The target is a DUF952 domain-containing protein from Cyanophyceae.

Target sequence: MLFHIVESTNWAAAKERGMYEPDSLAAEGFIHLSKEQQVSGTVERFYKGRSDLVILEIDPKLLQASLCYDQVPGHGVFPHLYGPLNLEAVVRVWTIDSFFDSLNQHK

Starting nanobody, numbered sequentially along the chain: QVQLQESGGGLVQAGGSLRLSCAKSGRDSSSYNMGWFRQAPGKEREFVAAIILIGDRTNYADSVKGRFTILRDKGMNTAYLQMNSLEPEDTAVYYCAAVEPDASFSENSAFWGQGTQVTVSS

All structures and outcomes here are computed, with each effect judged from a predicted interface and none measured in a laboratory.

## Round 1: Position 102

The first substitution is Asp102Lys, in the binder's CDR3. The aspartate forms a salt bridge with target Arg45, hydrogen-bonds to His75 and packs against Phe46, His75 and Phe78. Predicted binding is weaker. Lysine still touches both phenylalanines but loses the polar contacts, and its positive charge is probably unwelcome near the arginine.

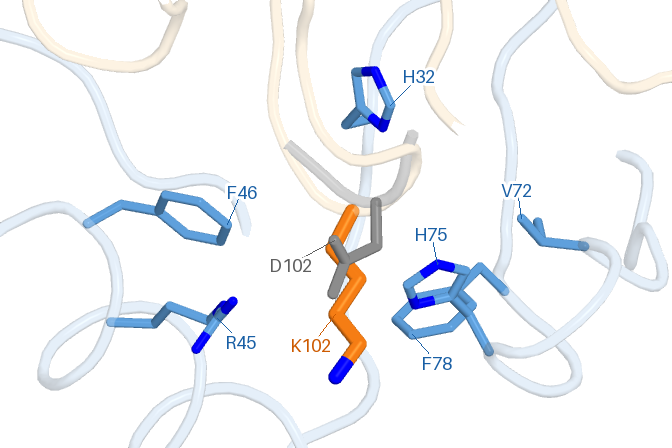
Asp102Lys beside target Arg45, Phe46, His75 and Phe78, with the old side chain gray, the new one orange and target residues blue. The close-ups each come from a single predicted structure, whose polar contacts are dashed; only those that persist from model to model count as bonds in the text.

## Round 2: Position 109

Ser109Thr adds a methyl group to a CDR3 residue that only grazes target Phe46 and Tyr47. The variant scores above the starting design and becomes the parent. Threonine packs against Phe46, which suggests that a little more nonpolar surface suits this aromatic patch while the hydroxyl is retained.

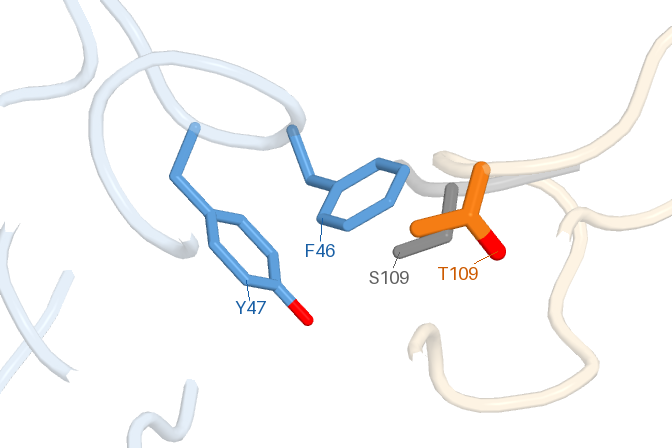
Ser109Thr with target Phe46 and Tyr47.

## Round 3: Positions 50, 54 and 101

Ala50Thr and Ile54Arg in CDR2 accompany Pro101Ile in CDR3. In the parent, Ala50 rests on target Ala27, Ile54 on Asp70, and Pro101 on Val72 and His75. By the model, this variant is far less likely to bind, and it has no reliable pose. Crowding at Ala27 or loss of proline's backbone constraint could contribute, but the substitutions cannot be separated.

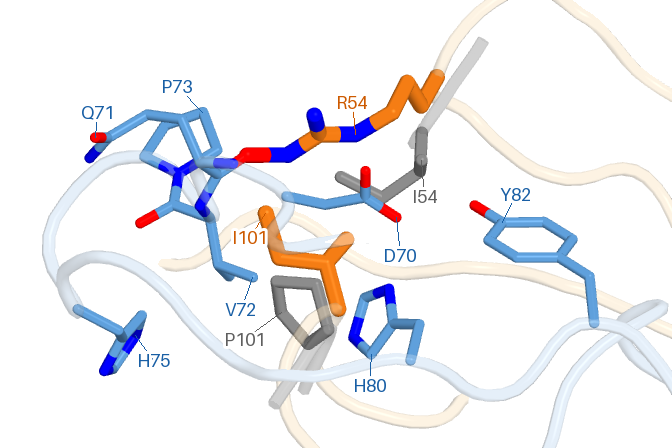
Ile54Arg and Pro101Ile near target Asp70, Val72, Pro73 and His75.

## Round 4: Positions 101 and 102

Pro101Ala and Asp102Gly trim adjacent residues that together reach target Arg45, Phe46, Val72, His75 and Phe78. The pair is expected to reduce affinity. Both new residues merely brush the target, the salt bridge from position 102 disappears, and binder Thr109 leaves Phe46. New contacts from binder Arg57 and Glu100 apparently cannot make up for the lost packing and charge pairing.

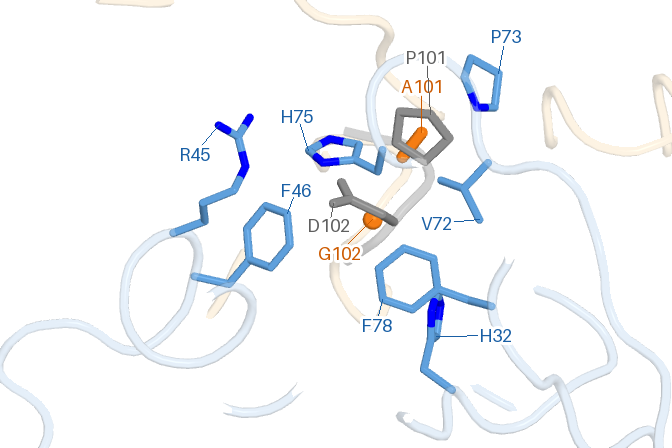
Pro101Ala and Asp102Gly with target Arg45, Phe46, Val72, His75 and Phe78.

## Round 5: Positions 104, 107 and 108

Ser104Gly, Glu107Arg and Asn108Ile arrive together in CDR3. Ser104 lies lightly against target Ser24, Glu28, His32 and Tyr47, Glu107 has no stable contact, and Asn108 hydrogen-bonds to target Glu7. Predicted binding is stronger, and all three pass into the parent.

Arg107 forms a salt bridge with Glu7, although it also approaches the like charge of target Arg50. Ile108 packs against Glu7, Tyr47 and Arg50, while Gly104 makes little contact. Charge pairing and added packing are both plausible causes, but this round isolates neither.

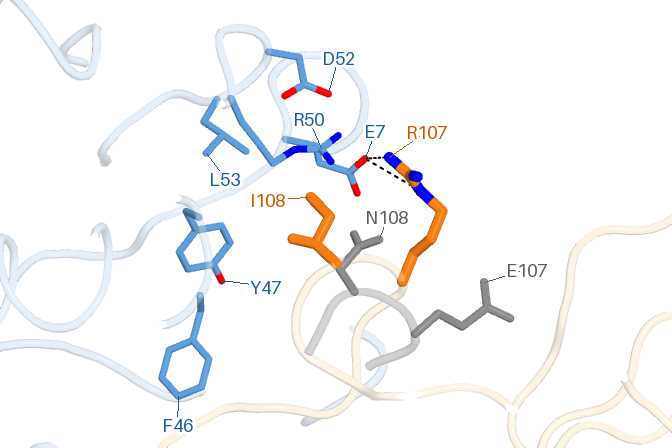
Glu107Arg and Asn108Ile near target Glu7, Tyr47 and Arg50.

## Round 6: Positions 57, 100 and 101

Arg57Leu in CDR2 is combined with Glu100Asp and Pro101Leu. Arg57 skims target Glu28 and Phe30, Glu100 pairs with target Arg45 and packs on Phe46, and Pro101 touches Val72. The variant scores far below the parent, and the model cannot place it with confidence. Replacing the proline may again disturb CDR3, though the other changes cloud that inference.

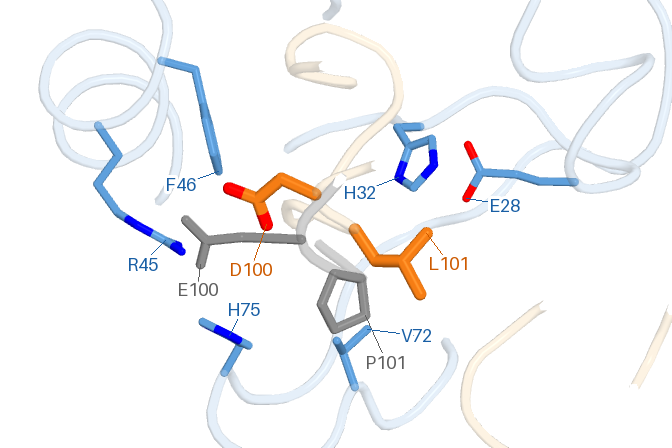
Glu100Asp and Pro101Leu laid onto the parent's pose, near target Arg45, Phe46 and Val72.

## Round 7: Position 108

Ile108Ser puts a small polar residue where isoleucine lies against target Glu7, Tyr47 and Arg50. Predicted binding is essentially unchanged, and the parent keeps isoleucine. Serine hydrogen-bonds to Glu7 and Arg50 and still packs on Tyr47, while the salt bridge from binder Arg107 drops away. Polar contacts seem able to stand in for nonpolar bulk here.

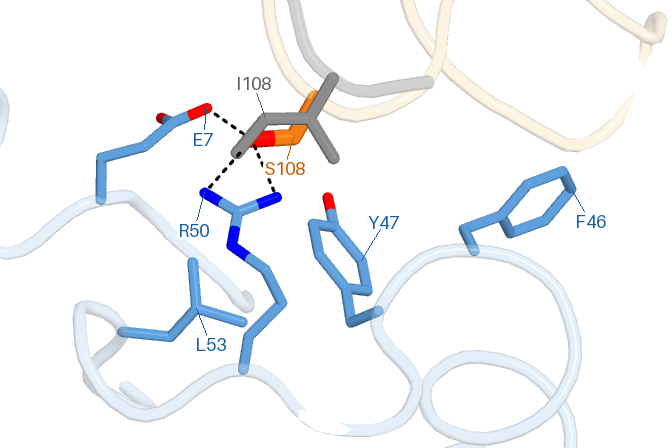
Ile108Ser with target Glu7, Tyr47 and Arg50.

## Round 8: Positions 59 and 101

Asn59Ile in CDR2 is paired with Pro101Ala. Asn59 packs on target Ala27 and hydrogen-bonds to its backbone, while Pro101 touches Val72. The pair is predicted to diminish binding sharply. Ile59, whose side chain cannot hydrogen-bond, packs on Glu28 instead. Binder Ala50 also loses Ala27, and Ala101 scarcely reaches Val72. A looser hold on the helix around Ala27 is a likely cost, possibly compounded by loss of the proline.

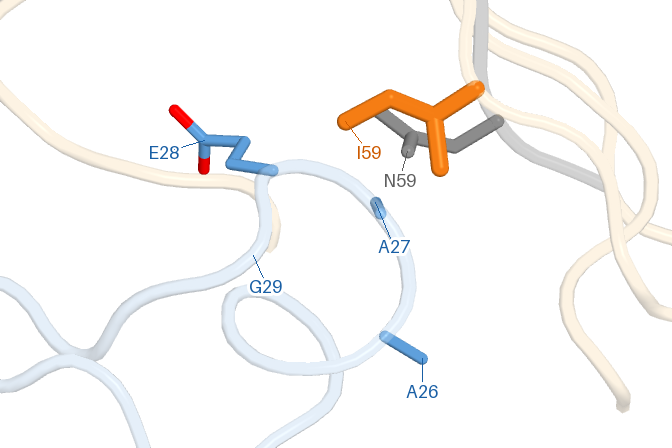
Asn59Ile beside target Ala26, Ala27 and Glu28.

## Round 9: Position 57

Arg57Tyr is tested alone, replacing an arginine in only glancing contact with target Glu28 and Phe30. Predicted binding is much weaker. Tyrosine finds no lasting contact, binder Pro101 leaves Val72, and binder Arg107 loses its salt bridge to Glu7. The local contacts do not explain so large a drop, and the distant losses may reflect a shift in the pose.

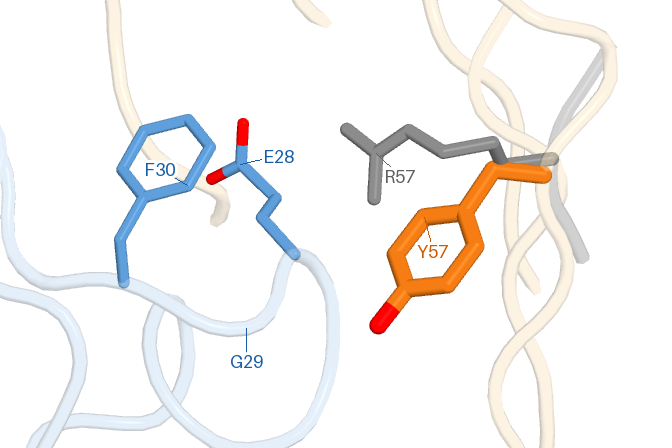
Arg57Tyr near target Glu28, Gly29 and Phe30.

## Round 10: Positions 57 and 100

Arg57Tyr is now joined by Glu100Asp, which shortens the acid that contacts target Arg45 and Phe46. This combination is more likely to bind than the parent, by the model, and both substitutions are kept.

Tyr57 still has no stable partner, and Asp100 preserves the glutamate's contacts. Binder Asn33 gains a hydrogen bond to target Glu28. Binder Asp102 trades its hydrogen bond to His75 for one from its backbone to His32. Comparison with round 9 shows that Asp100 makes the difference when Tyr57 is present, perhaps because the shorter side chain seats CDR3 differently.

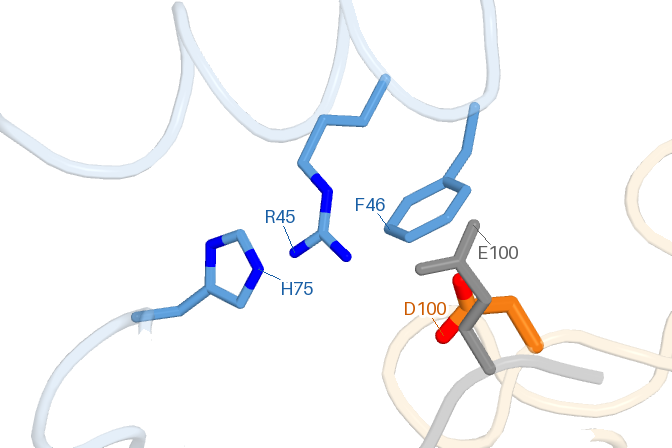
Glu100Asp with target Arg45, Phe46 and His75.

## Round 11: Positions 50, 52 and 102

Ala50Leu, Ile52Met and Asp102Tyr alter both CDR2 and CDR3. Ala50 and Ile52 sit against target Ala27 and Glu28, while Asp102 contacts target His32, Arg45, Phe46 and Val72. The set is expected to reduce affinity greatly, and no dependable complex emerges. Leucine and tyrosine are much larger than the residues they replace, so crowding is plausible, although its location is unresolved.

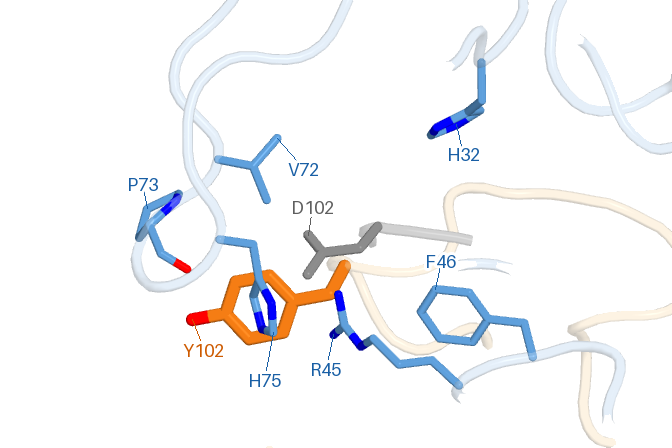
Asp102Tyr laid onto the parent's pose, among target His32, Arg45, Phe46 and Val72.

## Round 12: Position 107

Arg107Leu removes the charge that pairs with target Glu7. The variant scores far below the parent. Leucine only brushes target Asp23, and binder Phe37 loses its packing on that residue. A cation probably suits these acidic surroundings better than a hydrocarbon does. The salt bridge may not be the whole explanation, since it also vanished in round 7 with no net penalty.

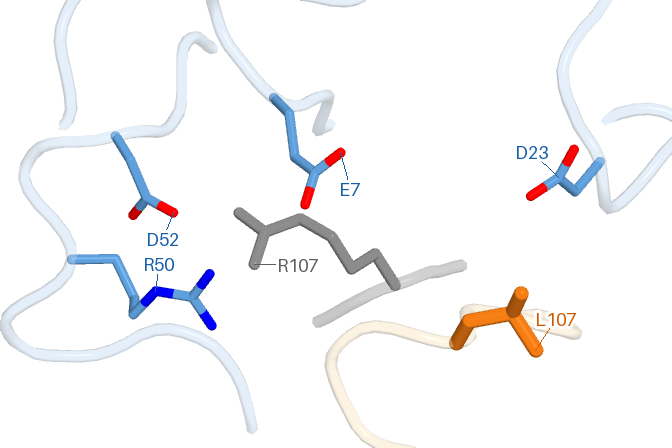
Arg107Leu near target Glu7, Asp23, Arg50 and Asp52.

## Round 13: Positions 103, 105 and 109

Ala103Ile, Phe105Ile and Thr109Tyr all fall in CDR3. Ala103 packs on target Phe46 and Thr109 on Tyr47. Phe105 covers target Asp23, Ala27 and Glu28, and its backbone hydrogen-bonds to Ser24 and Glu28. Predicted binding is far weaker, leaving the pose uncertain. The variant enlarges small residues against aromatic rings and also removes a broad packing surface, any of which could spoil the fit.

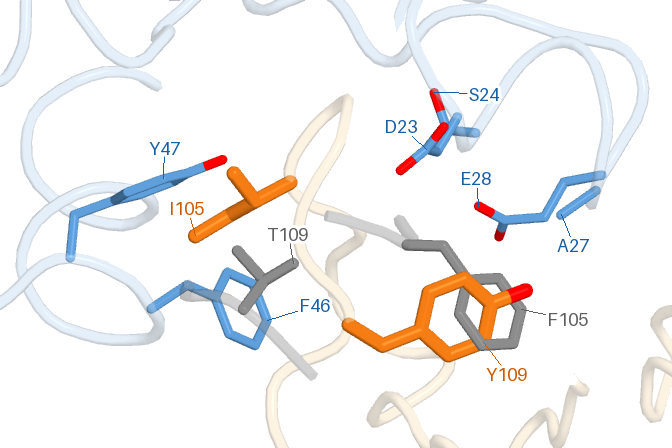
Phe105Ile and Thr109Tyr laid onto the parent's pose, near target Asp23, Ala27, Glu28 and Tyr47.

## Round 14: Positions 100 and 108

Asp100Glu and Ile108Asn restore the starting residues at both positions. Asp100 contacts target Arg45 and Phe46, and Ile108 contacts target Glu7, Tyr47 and Arg50. The reversions are predicted to diminish binding greatly.

Glu100 keeps the salt bridge but leaves Phe46, while Asn108 hydrogen-bonds to Glu7 and Arg50. The backbone hydrogen bonds from binder Asp102 to His32 and from binder Phe105 to Ser24 both disappear. Because position 108 tolerated serine, and Tyr57 with Glu100 fared poorly in round 9, the glutamate is the likelier cause.

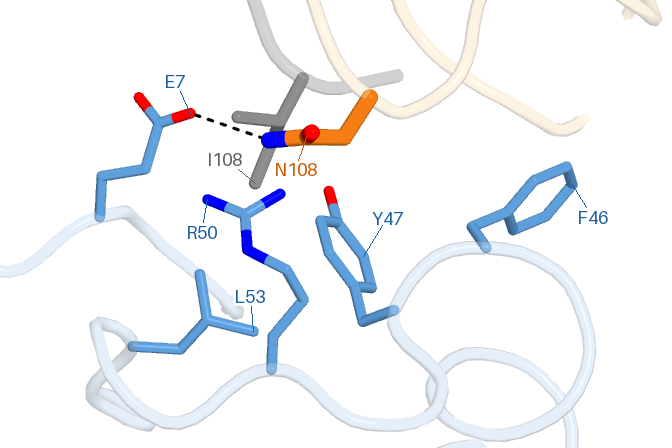
Ile108Asn with target Glu7, Tyr47 and Arg50.

## Round 15: Positions 59 and 101

Asn59Tyr replaces the amide that hydrogen-bonds to the backbone of target Ala27. Pro101Gly replaces a proline that now only grazes target Glu28 and His32. By the model, binding becomes much less likely, with no trustworthy pose. Tyrosine may be too large to reproduce the amide's contact, and glycine may leave CDR3 too flexible.

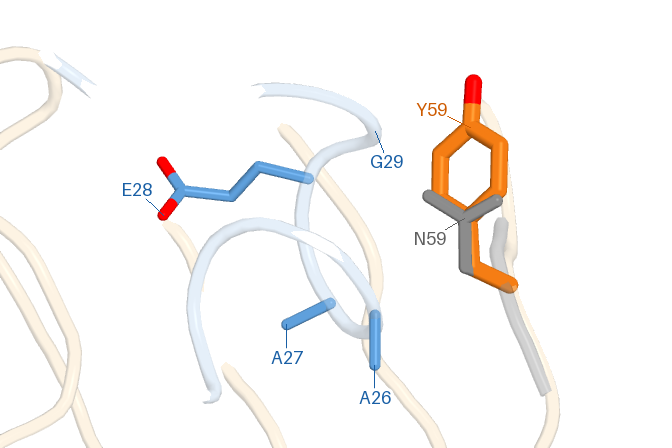
Asn59Tyr laid onto the parent's pose, beside target Ala26, Ala27 and Glu28.

## Round 16: Positions 58 and 102

Thr58Lys changes a CDR2 residue with no steady partner on the target. Asp102Leu removes a salt bridge to target Arg45 from a residue that also touches His32, Phe46 and Val72. The pair is expected to enhance affinity and gives the new parent.

Leu102 retains the backbone hydrogen bond to His32 and packs among Phe46, Val72, His75 and Phe78. Lys58 makes no stable contact, but neighboring Tyr57 now packs on target Glu28 and hydrogen-bonds to its backbone. Binder Asp100 loses its own salt bridge to Arg45. Filling a largely nonpolar pocket may outweigh the lost charge pairs, although a contribution from Lys58 cannot be excluded.

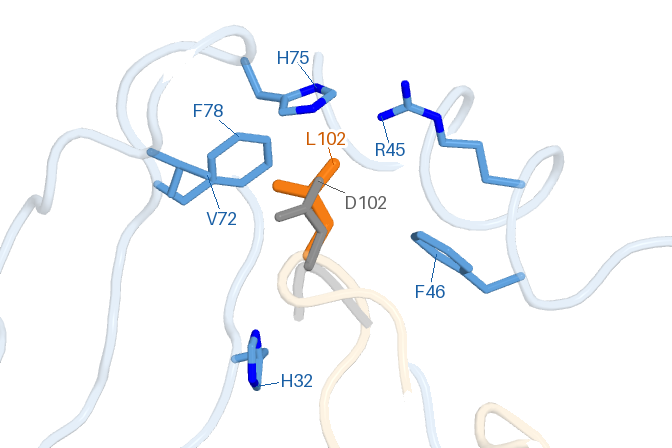
Asp102Leu among target His32, Phe46, Val72, His75 and Phe78.

## Round 17: Positions 105 and 106

Phe105Pro and Ser106Gly change consecutive CDR3 residues. Phe105 packs on target Ala27 and Glu28 and makes backbone hydrogen bonds to Ser24 and Glu28, whereas Ser106 hardly touches Asp23. The variant scores far below the parent and cannot be docked with confidence. Proline lacks both the aromatic ring and a backbone NH, making it the likelier cause, though glycine may also loosen the loop.

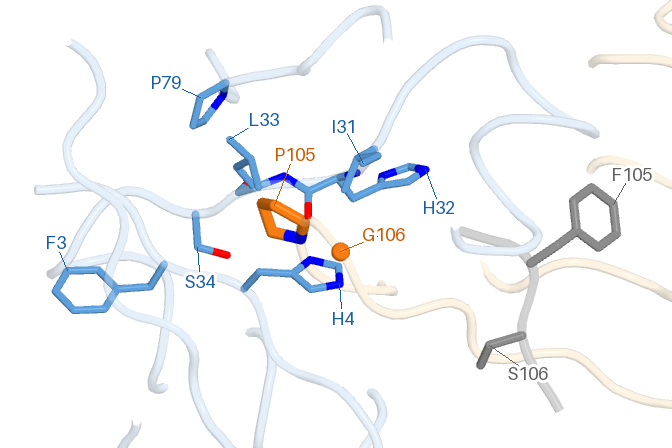
Phe105Pro and Ser106Gly laid onto the parent's pose, with target Ile31, His32, Leu33 and Ser34.

## Round 18: Position 102

Leu102Ile exchanges isomers in the pocket lined by target Phe46, Val72, His75 and Phe78. Predicted binding is much weaker. Isoleucine touches the same residues and keeps the backbone hydrogen bond to His32. Binder Asp100 regains its salt bridge, while binder Tyr57 stops packing on Glu28. These contacts do not readily explain the size of the loss. Branching next to the backbone may strain the loop or fit the pocket less well.

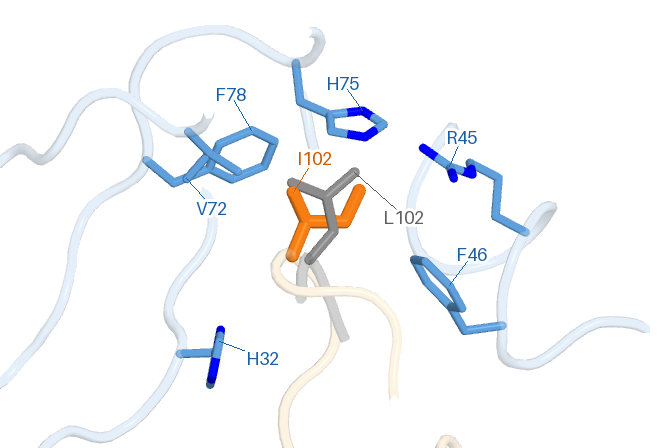
Leu102Ile among target His32, Phe46, Val72, His75 and Phe78.

## The resulting design

The best design is the parent from round 16, which has a confidently predicted interface and scores far above the start. It carries Arg57Tyr, Thr58Lys, Glu100Asp, Asp102Leu, Ser104Gly, Glu107Arg, Asn108Ile and Ser109Thr.

Final sequence: QVQLQESGGGLVQAGGSLRLSCAKSGRDSSSYNMGWFRQAPGKEREFVAAIILIGDYKNYADSVKGRFTILRDKGMNTAYLQMNSLEPEDTAVYYCAAVDPLAGFSRITAFWGQGTQVTVSS

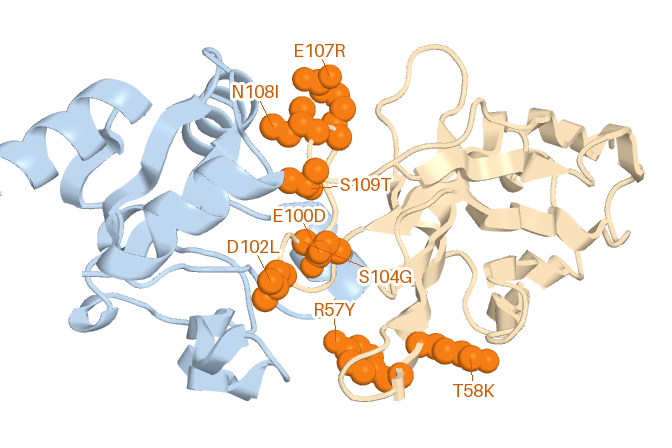
The whole final complex, with the target pale blue, the binder pale orange and side chains that differ from the start shown as orange spheres.

## What the target asks of a binder

The predictions favor a CDR3 that places leucine at 102 among target Phe46, Val72, His75 and Phe78, with a backbone hydrogen bond to His32. Aspartate is workable there, while lysine and isoleucine are disfavored. Binder Asp100, Ala103 and Thr109 supply compact side chains against target Phe46 and Tyr47. Arginine is preferred to leucine at 107, opposite target Glu7, whereas 108 accepts either isoleucine or serine.

The target helix running from Asp23 to Glu28 is the other main anchor. It is held by binder Phe105, Ala50, Ile52 and the amide of Asn59, along with framework Phe37, Arg45 and Phe47. Binder Tyr57 is favored with Asp100 but disfavored with Glu100.

The predictions also argue against enlarging Ala50 or Ala103 and against replacing Asn59, Pro101 or Phe105, though these changes were tested only in combinations. Throughout, side-chain shape and backbone hydrogen bonding appear to matter at least as much as salt bridges.